# Mutating a minibinder against Vibrio type II secretion system protein N

The target is type II secretion system protein N from Vibrio, possibly a single domain of it: MLSAKGSQSSNQVSSEFSASVTPNRQYQSEAWFKPEDEFPNGMRQQLSWLGNPDGQGRYSFNYQGRF

The starting minibinder: GRFTFTLTLSSDDDDEEELLSLKHAIADAITEEVEKALPGVPITVEEDDNTITIDLDVDLADQLVVTGIIEDTIFEELRKFA

The predicted pose of the binder on its target:
């Protein structure tokens, strides 16, 4: 199994990413995004297309399957 | 503003040669795809151990675009090595 985990953080936004693939071509990918205190108000309305944030303010995405 | 993305690679079987090859492939692919998306923007992509660090200075909207590009690129390279 090969895996990658990445992140970035600032006073405007933080995010994390992880992905894994197996030798039998199965994958799993997870990501979250969190607008921080200095995230511009003009961009906040665009977050509604991402759905609802969790109790920590994170917008999460999860994908899995075969390729 | 300043954007720094750090990623770490791992493998279940601790194949160091494969991880090194994957790291080089991901770093090269990220450089290529980000330069296509943001022509003329200076980008630094550094490799150290199992880690890649990507640095550039762009506004928030471009940072979000670059994050998506980096994440998609990582996934595509993982698929090629599987």
């Amino acid at each position: 199994m090969l895996s990658a985990k990445g992140s970035q953080s600032s006073n405007q936004v933080s995010s994390e990413f992880s992905a894994s693939v197996t030798p039998n071509r199965q994958y799993q990918s997870e990501a979250w995004f969190k607008p921080e205190d200095e995230f511009p108000n003009g961009m906040r309305q665009q977050l509604s297309w991402l759905g609802n944030p969790d109790g920590q303010g994170r917008y999460s995405f999860n994908y899995q399957g075969r390729f | 503003g300043r954007f720094t993305f750090t990623l770490t690679l791992s493998s279940d079987d601790d194949d160091e040669e494969e991880l090194l090859s994957l790291k080089h492939a991901i770093a090269d692919a990220i450089t290529e795809e980000v330069e296509k998306a943001l022509p003329g923007v200076p980008i630094t992509v550094e490799e150290d151990d199992n880690t890649i660090t990507i640095d550039l200075d762009v506004d928030l909207a471009d940072q979000l675009v670059v994050t998506g590009i980096i994440e998609d690129t990582i996934f595509e390279e993982l698929r090629k090595f599987a």

Every structure and outcome here is computed by a model, not measured in an assay.

1. Leu9Arg and Glu71Gln alter the starting design, the first parent sequence. Leu9, on the binder's first strand, touches target Ala4, while Glu71, on its second helix, meets target Phe17. The pair is expected to weaken the complex greatly. Arg9 only grazes target Met1 and Leu2, and the binder shifts, forming new backbone hydrogen bonds. A long, charged side chain may fit poorly beside the target's small alanine.

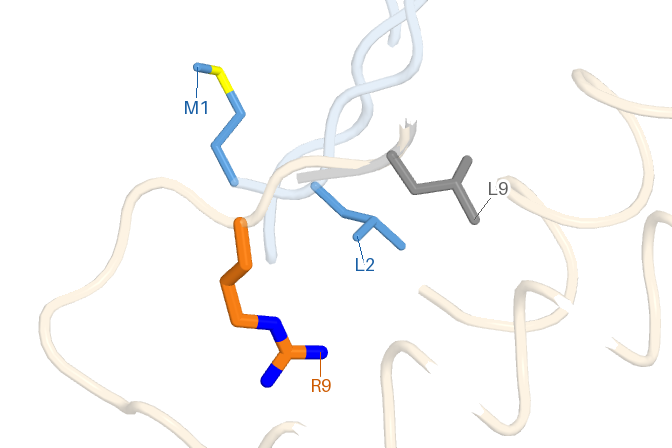
Leu9Arg near target Met1 and Leu2, with the old binder overlaid on the new pose, the old side chain gray, the new one orange and target residues blue. The close-ups each come from a single predicted structure, whose polar contacts are dashed; some don't hold up in repeat predictions, and the text doesn't count them.

2. Phe3Asn, Glu18Ala and Leu22Phe come together. First-strand Phe3 rests on target Gln8; on the binder's first helix, Leu22 contacts target Leu2 and Glu18 brushes it. With these mutations, the modelled binder appears to bind far less tightly. Asn3 hydrogen-bonds to target Gln8, Phe22 keeps its contact and Ala18 has no steady partner. Binder Phe5 loses target Gly6 and Ser7, suggesting a looser strand.

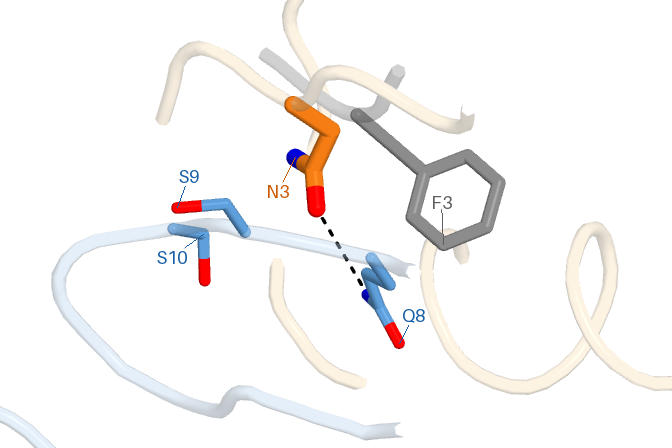
Phe3Asn beside target Gln8, Ser9 and Ser10.

3. Ser11Glu replaces a strand residue skimming target Met1 and Leu2, and Ala61Gln a second-helix residue with no steady contact. Predicted affinity drops sharply. Neither new side chain gains a partner, and although binder Phe5 loses target Gln8, the contacts do not explain so large a fall.

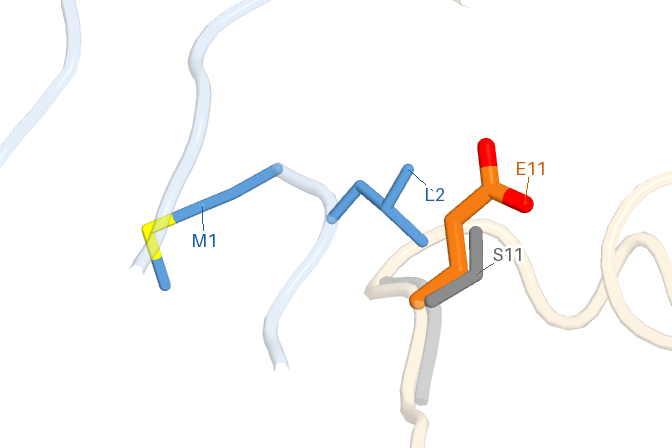
Ser11Glu near target Met1 and Leu2.

4. Phe3Asn alone removes the ring lying against target Gln8. In this variant, the binder's computed hold is weaker. Asn3 hardly reaches that glutamine, and binder Phe5 again loses target Gly6 and Ser7. The ring at position 3 may help seat its neighbour on the strand.

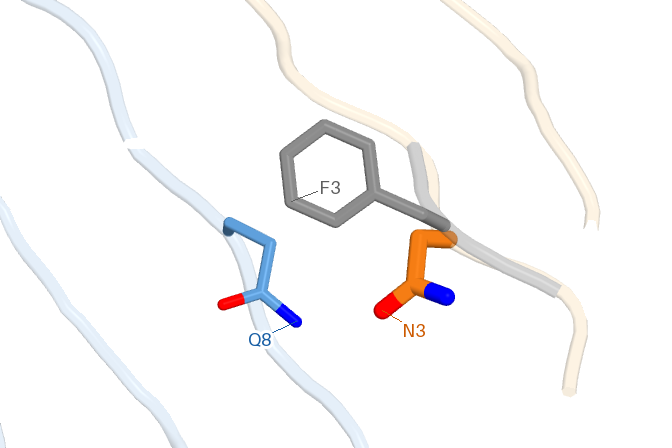
Phe3Asn beside target Gln8.

5. Phe3Ile, Glu71Gln and Leu78Tyr are combined. Phe3 touches target Gln8, Glu71 target Phe17, and second-helix Leu78 target Leu2, Ala19 and Val21. Relative to the parent sequence, this is predicted to be a far poorer binder. It cannot be placed reliably on the target, so there are no contacts to interpret.

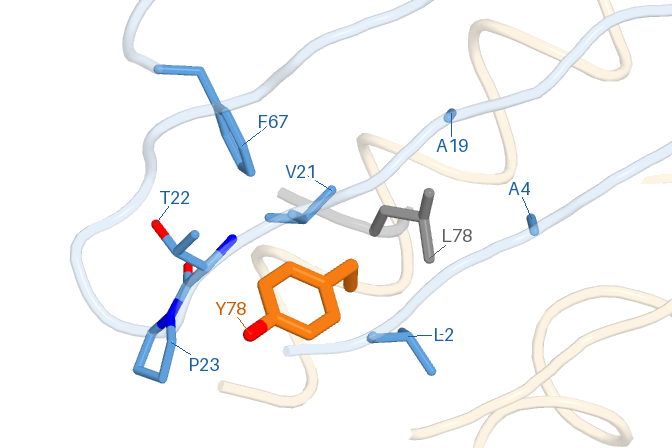
Leu78Tyr with target residues including Leu2, Ala19 and Val21.

6. Phe75Tyr adds a hydroxyl to a second-helix ring that contacts target Tyr27. The mutation is expected to weaken the complex. Tyr75 keeps that partner and also reaches target Phe67, while binder Leu64 loses target Phe33. Burying a polar group among these rings may cost more than the added contact returns.

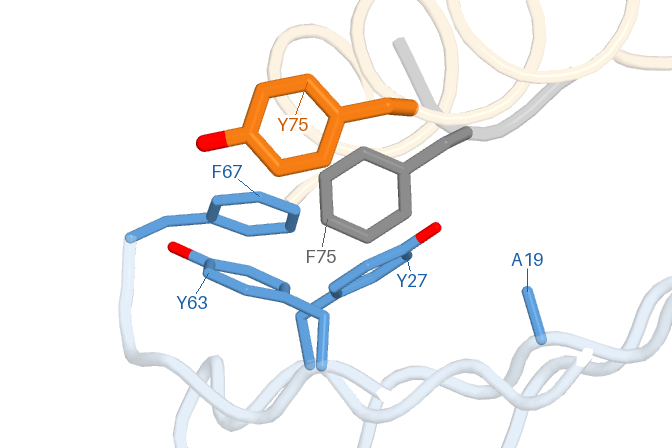
Phe75Tyr among target Ala19, Tyr27, Tyr63 and Phe67.

7. Ile74Lys changes a second-helix residue lying against target Phe17. With lysine there, the binder appears to bind much less tightly in the model. No dependable pose emerges, plausibly because a charge is hard to accommodate against a nonpolar ring.

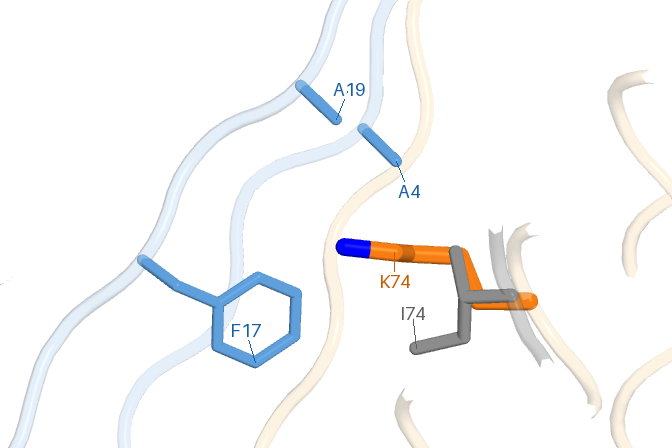
Ile74Lys with target Ala4, Phe17 and Ala19.

8. Leu78Tyr alone replaces the leucine nestled among target Leu2, Ala19 and Val21. Affinity is predicted to fall steeply. The binder's placement is again uncertain. Tyrosine is probably too large or too polar for this patch, which could also account for variant 5.

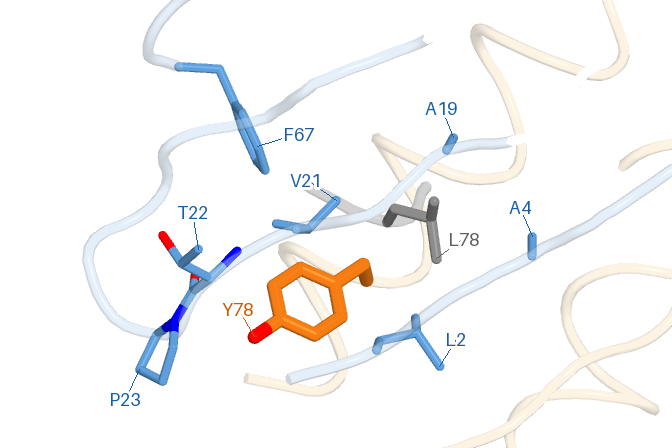
Leu78Tyr with the target patch around Leu2, Ala19, Val21 and Phe67.

9. Phe5Tyr modifies the first-strand ring spanning target Gly6, Ser7 and Gln8. In this variant, the binder's predicted hold is stronger, and it becomes the parent sequence. Tyr5 covers the same stretch, where glycine leaves the target backbone exposed. The hydroxyl may suit these polar surroundings, though no new hydrogen bond to the target explains the gain.

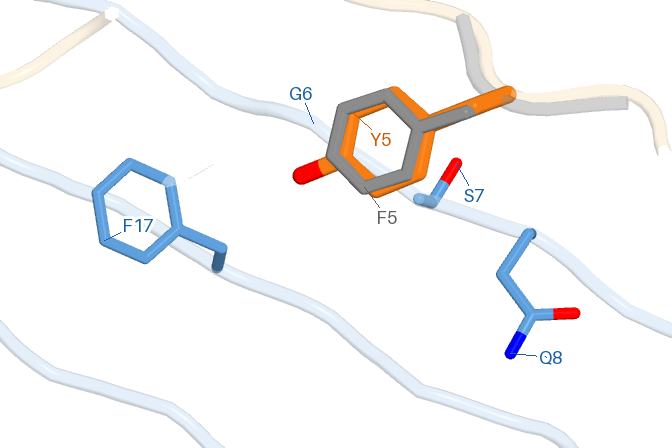
Phe5Tyr with target Gly6, Ser7, Gln8 and Phe17.

10. Thr6Ser and Leu60Met are paired. Thr6 bonds through its backbone to target Ser7, and second-helix Leu60 touches target Gln12, Phe39, Pro40 and Met43. Relative to the parent sequence, they make a poorer predicted binder. The backbone bond survives and Met60 adds target Val13, so the contacts offer no explanation. Serine's weaker preference for strands or methionine's flexibility may matter.

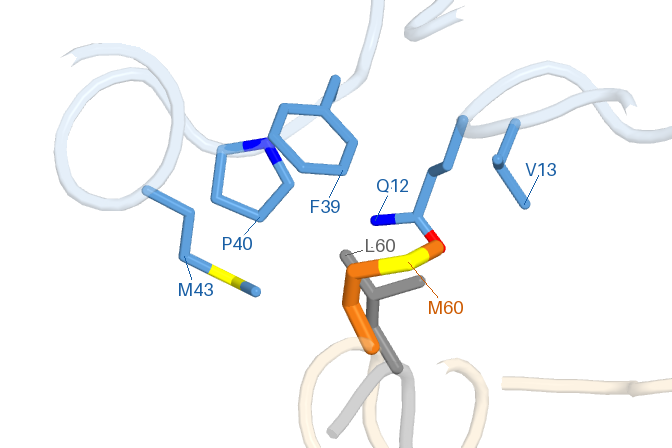
Leu60Met among target Gln12, Val13, Phe39, Pro40 and Met43.

11. Glu18Arg reverses the charge of a residue now resting on target Leu2, and Thr67Ile replaces a second-helix residue just reaching target Gln8 and Ser15. The pair is expected to strengthen the complex, and both carry forward. Arg18 keeps its contact, Ile67 settles against target Gln8, and binder Leu64 gains target Val13. Fuller nonpolar packing may help, but neither mutation is tested alone.

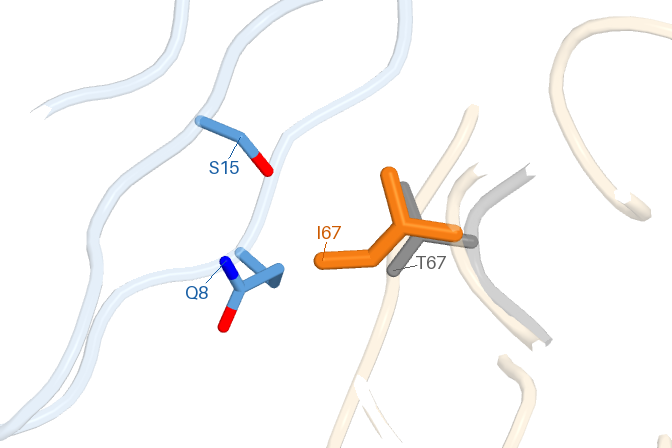
Thr67Ile beside target Gln8 and Ser15.

12. Leu60Ala, Glu71Gln and Phe75Leu all lie on the second helix. Leu60 touches target Gln12, Val13, Phe39, Pro40 and Met43; Glu71 meets target Phe17, and Phe75 target Tyr27. With these mutations, the modelled binder appears to bind more tightly, and all three join the parent sequence. The new residues keep those partners except Val13. Binder Ala61 now reaches target Met43, and binder Gln63 hydrogen-bonds to target Ser10 and Gln12. Smaller side chains may let the helix sit closer.

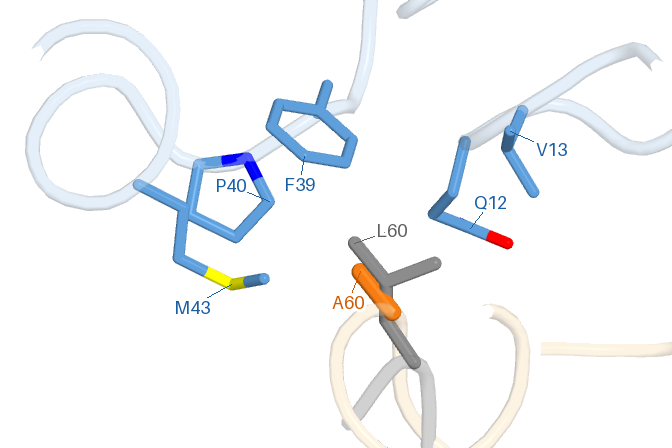
Leu60Ala among target Gln12, Val13, Phe39, Pro40 and Met43.

13. Phe3Tyr, Leu9Met and Arg18Glu replace residues touching target Gln8, Ala4 and Leu2, respectively. Computed affinity decreases greatly. Tyr3 and Met9 keep their partners, but Glu18 has no steady contact, and binder Leu75 and Leu78 lose target Tyr27 and Ala19. Losing arginine's long side chain may contribute, though the mutations cannot be separated.

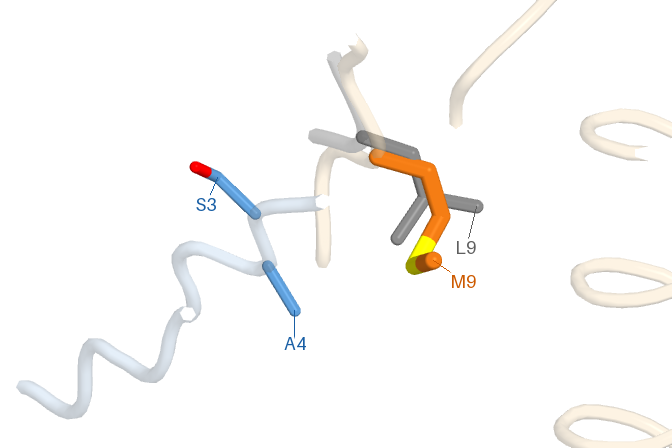
Leu9Met beside target Ser3 and Ala4.

14. Asp12Glu, Ile67Val and Phe81Trp are combined. Loop residue Asp12 hydrogen-bonds to target Met1, Ile67 now contacts target Gln8, Val13 and Ser15, and Phe81 skims target Leu2. In this variant, the predicted hold is weaker. Glu12 keeps the backbone pairing but loses aspartate's additional bond, and Val67 retains only target Gln8. These losses may outweigh Trp81's firmer contact with target Leu2.

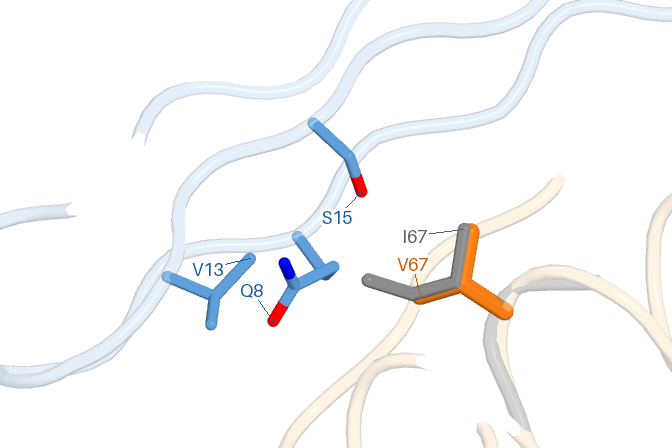
Ile67Val with target Gln8, Val13 and Ser15.

15. Leu9Gly, Ala60Leu and Gln63Arg come together. Leu9 touches target Ala4, Ala60 the target patch around Phe39, and Gln63 bonds to target Ser10 and Gln12. Relative to the parent sequence, this is computed to be a much poorer binder. Gly9 leaves its partner, Leu60 adds target Val13, and Arg63 bonds to target Gln8 instead. Binder Thr6 switches its backbone pairing from target Ser7 to Lys5, suggesting that the strand slips out of register, perhaps helped by flexible glycine.

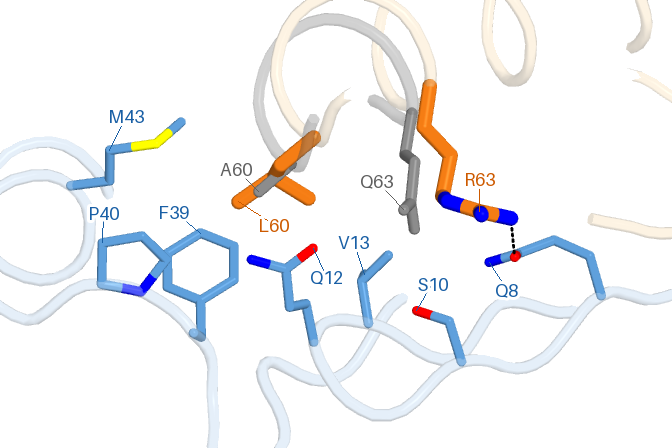
Ala60Leu and Gln63Arg with target residues including Gln8, Ser10, Gln12 and Phe39.

16. Phe3Tyr and Ile74Arg alter the residues against target Gln8 and Phe17, respectively. They are expected to weaken the complex severely. Tyr3 moves to target Ser10 and Gln12, while Arg74 stretches across target Ala4, Phe17 and Ala19. As with lysine, a charge probably suits this nonpolar surface badly.

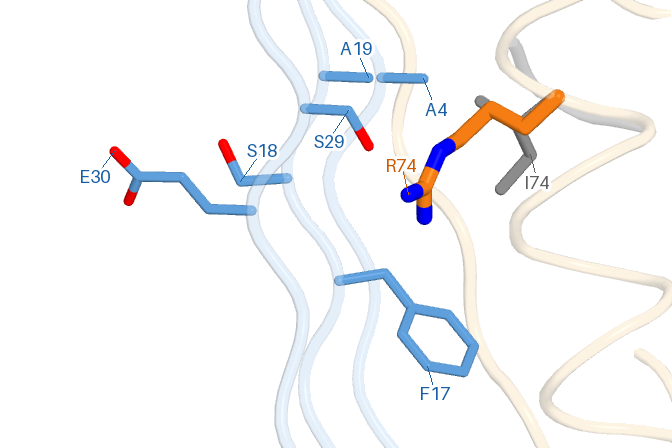
Ile74Arg with target residues including Ala4, Phe17 and Ala19.

17. Ala61Tyr and Ile74Phe put rings at positions touching target Met43 and Phe17, respectively. With both, the modelled binder appears to bind far less tightly. Both contacts persist and Phe74 adds target Ala4 and Ala19, but binder Leu9 and Arg18 lose target Ala4 and Leu2. The extra bulk may push neighbours out of place.

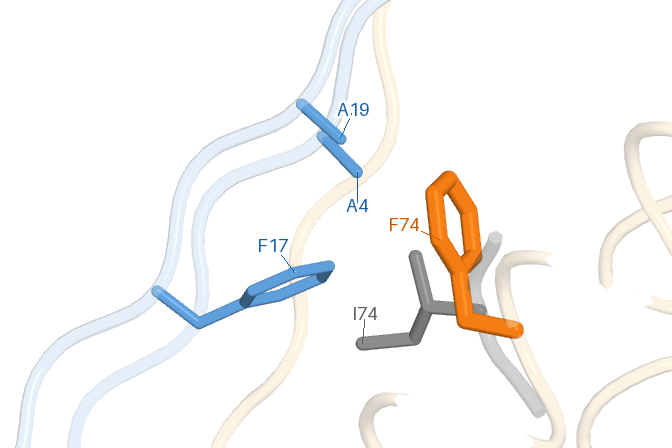
Ile74Phe among target Ala4, Phe17 and Ala19.

18. Arg2Pro, Leu9Ala and Arg18Lys are combined. First-strand Arg2 brushes target Ser10, Leu9 contacts target Ala4, and Arg18 target Leu2. Predicted affinity stays roughly put, and the parent sequence is retained. All three new residues touch the target only lightly, while binder Leu78 gains target Ser3 and Ala4, possibly compensating for the smaller Ala9.

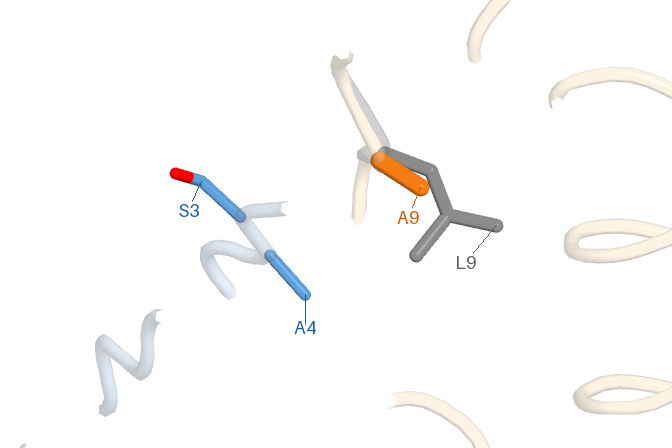
Leu9Ala beside target Ser3 and Ala4.

19. Gln63Leu and Leu78Phe change the second helix. Gln63 bonds to target Ser10 and Gln12 and touches target Val13; Leu78 meets target Leu2, Ala19 and Val21. In this variant, the computed hold is weaker. Leu63 keeps only the valine contact. Phe78 spreads more widely, but binder Asp12 and Arg18 lose contacts with target Met1 and Leu2. Lost hydrogen bonds or crowding could be responsible.

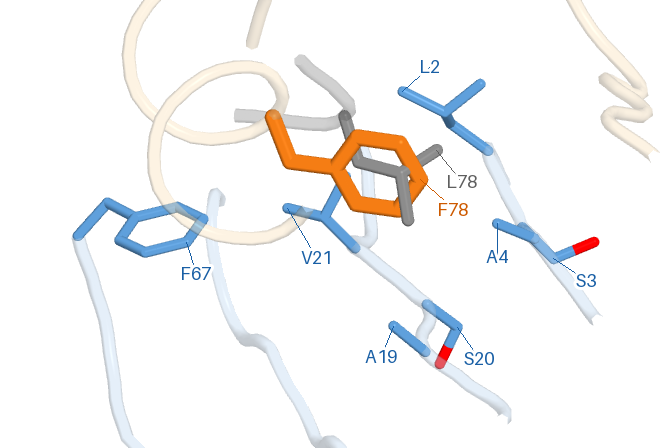
Leu78Phe with target residues including Leu2, Ala19, Val21 and Phe67.

The best design is variant 12, which carries Phe5Tyr, Glu18Arg, Leu60Ala, Thr67Ile, Glu71Gln and Phe75Leu. It is predicted to bind far better than the start, with a confidently modelled interface.

Its sequence: GRFTYTLTLSSDDDDEERLLSLKHAIADAITEEVEKALPGVPITVEEDDNTITIDLDVDAADQLVVIGIIQDTILEELRKFA

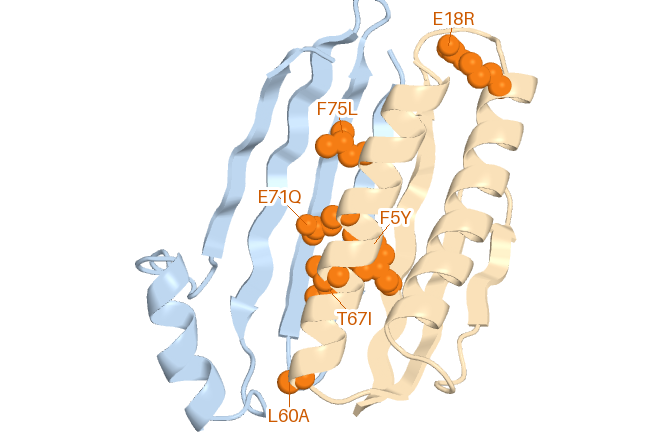
The final complex, with the target pale blue, the binder pale orange and the mutated side chains as orange spheres.

The predictions favor a binder whose first strand and following loop stay in register, with Thr6, Thr8, Ser10 and Asp12 pairing with the backbone of target Ser7, Lys5, Ser3 and Met1. Binder position 3 suits phenylalanine, and position 5 suits tyrosine over target Gly6 to Gln8, the only gain traced to a single mutation. Position 9 holds leucine against target Ala4, though alanine is tolerated in one combination. Binder Arg18 and Leu22 cover target Leu2.

Along the second helix, they favor moderately sized aliphatic side chains: Ile67 by target Gln8 and Val13, Ile74 on target Phe17, Leu75 on target Tyr27, and Leu78 among target Leu2, Ala19 and Val21. Small Ala60 and Ala61 sit near target Met43, Gln71 lies against target Phe17, and Gln63 supplies hydrogen bonds to target Ser10 and Gln12. Several of these preferences rest only on combined mutations.

The predictions argue against a positive charge at binder position 74, tyrosine at 75 or 78, and asparagine at 3. They also caution against adding bulk simply to touch more of the target, since larger side chains here often gain contacts while other binder residues lose theirs.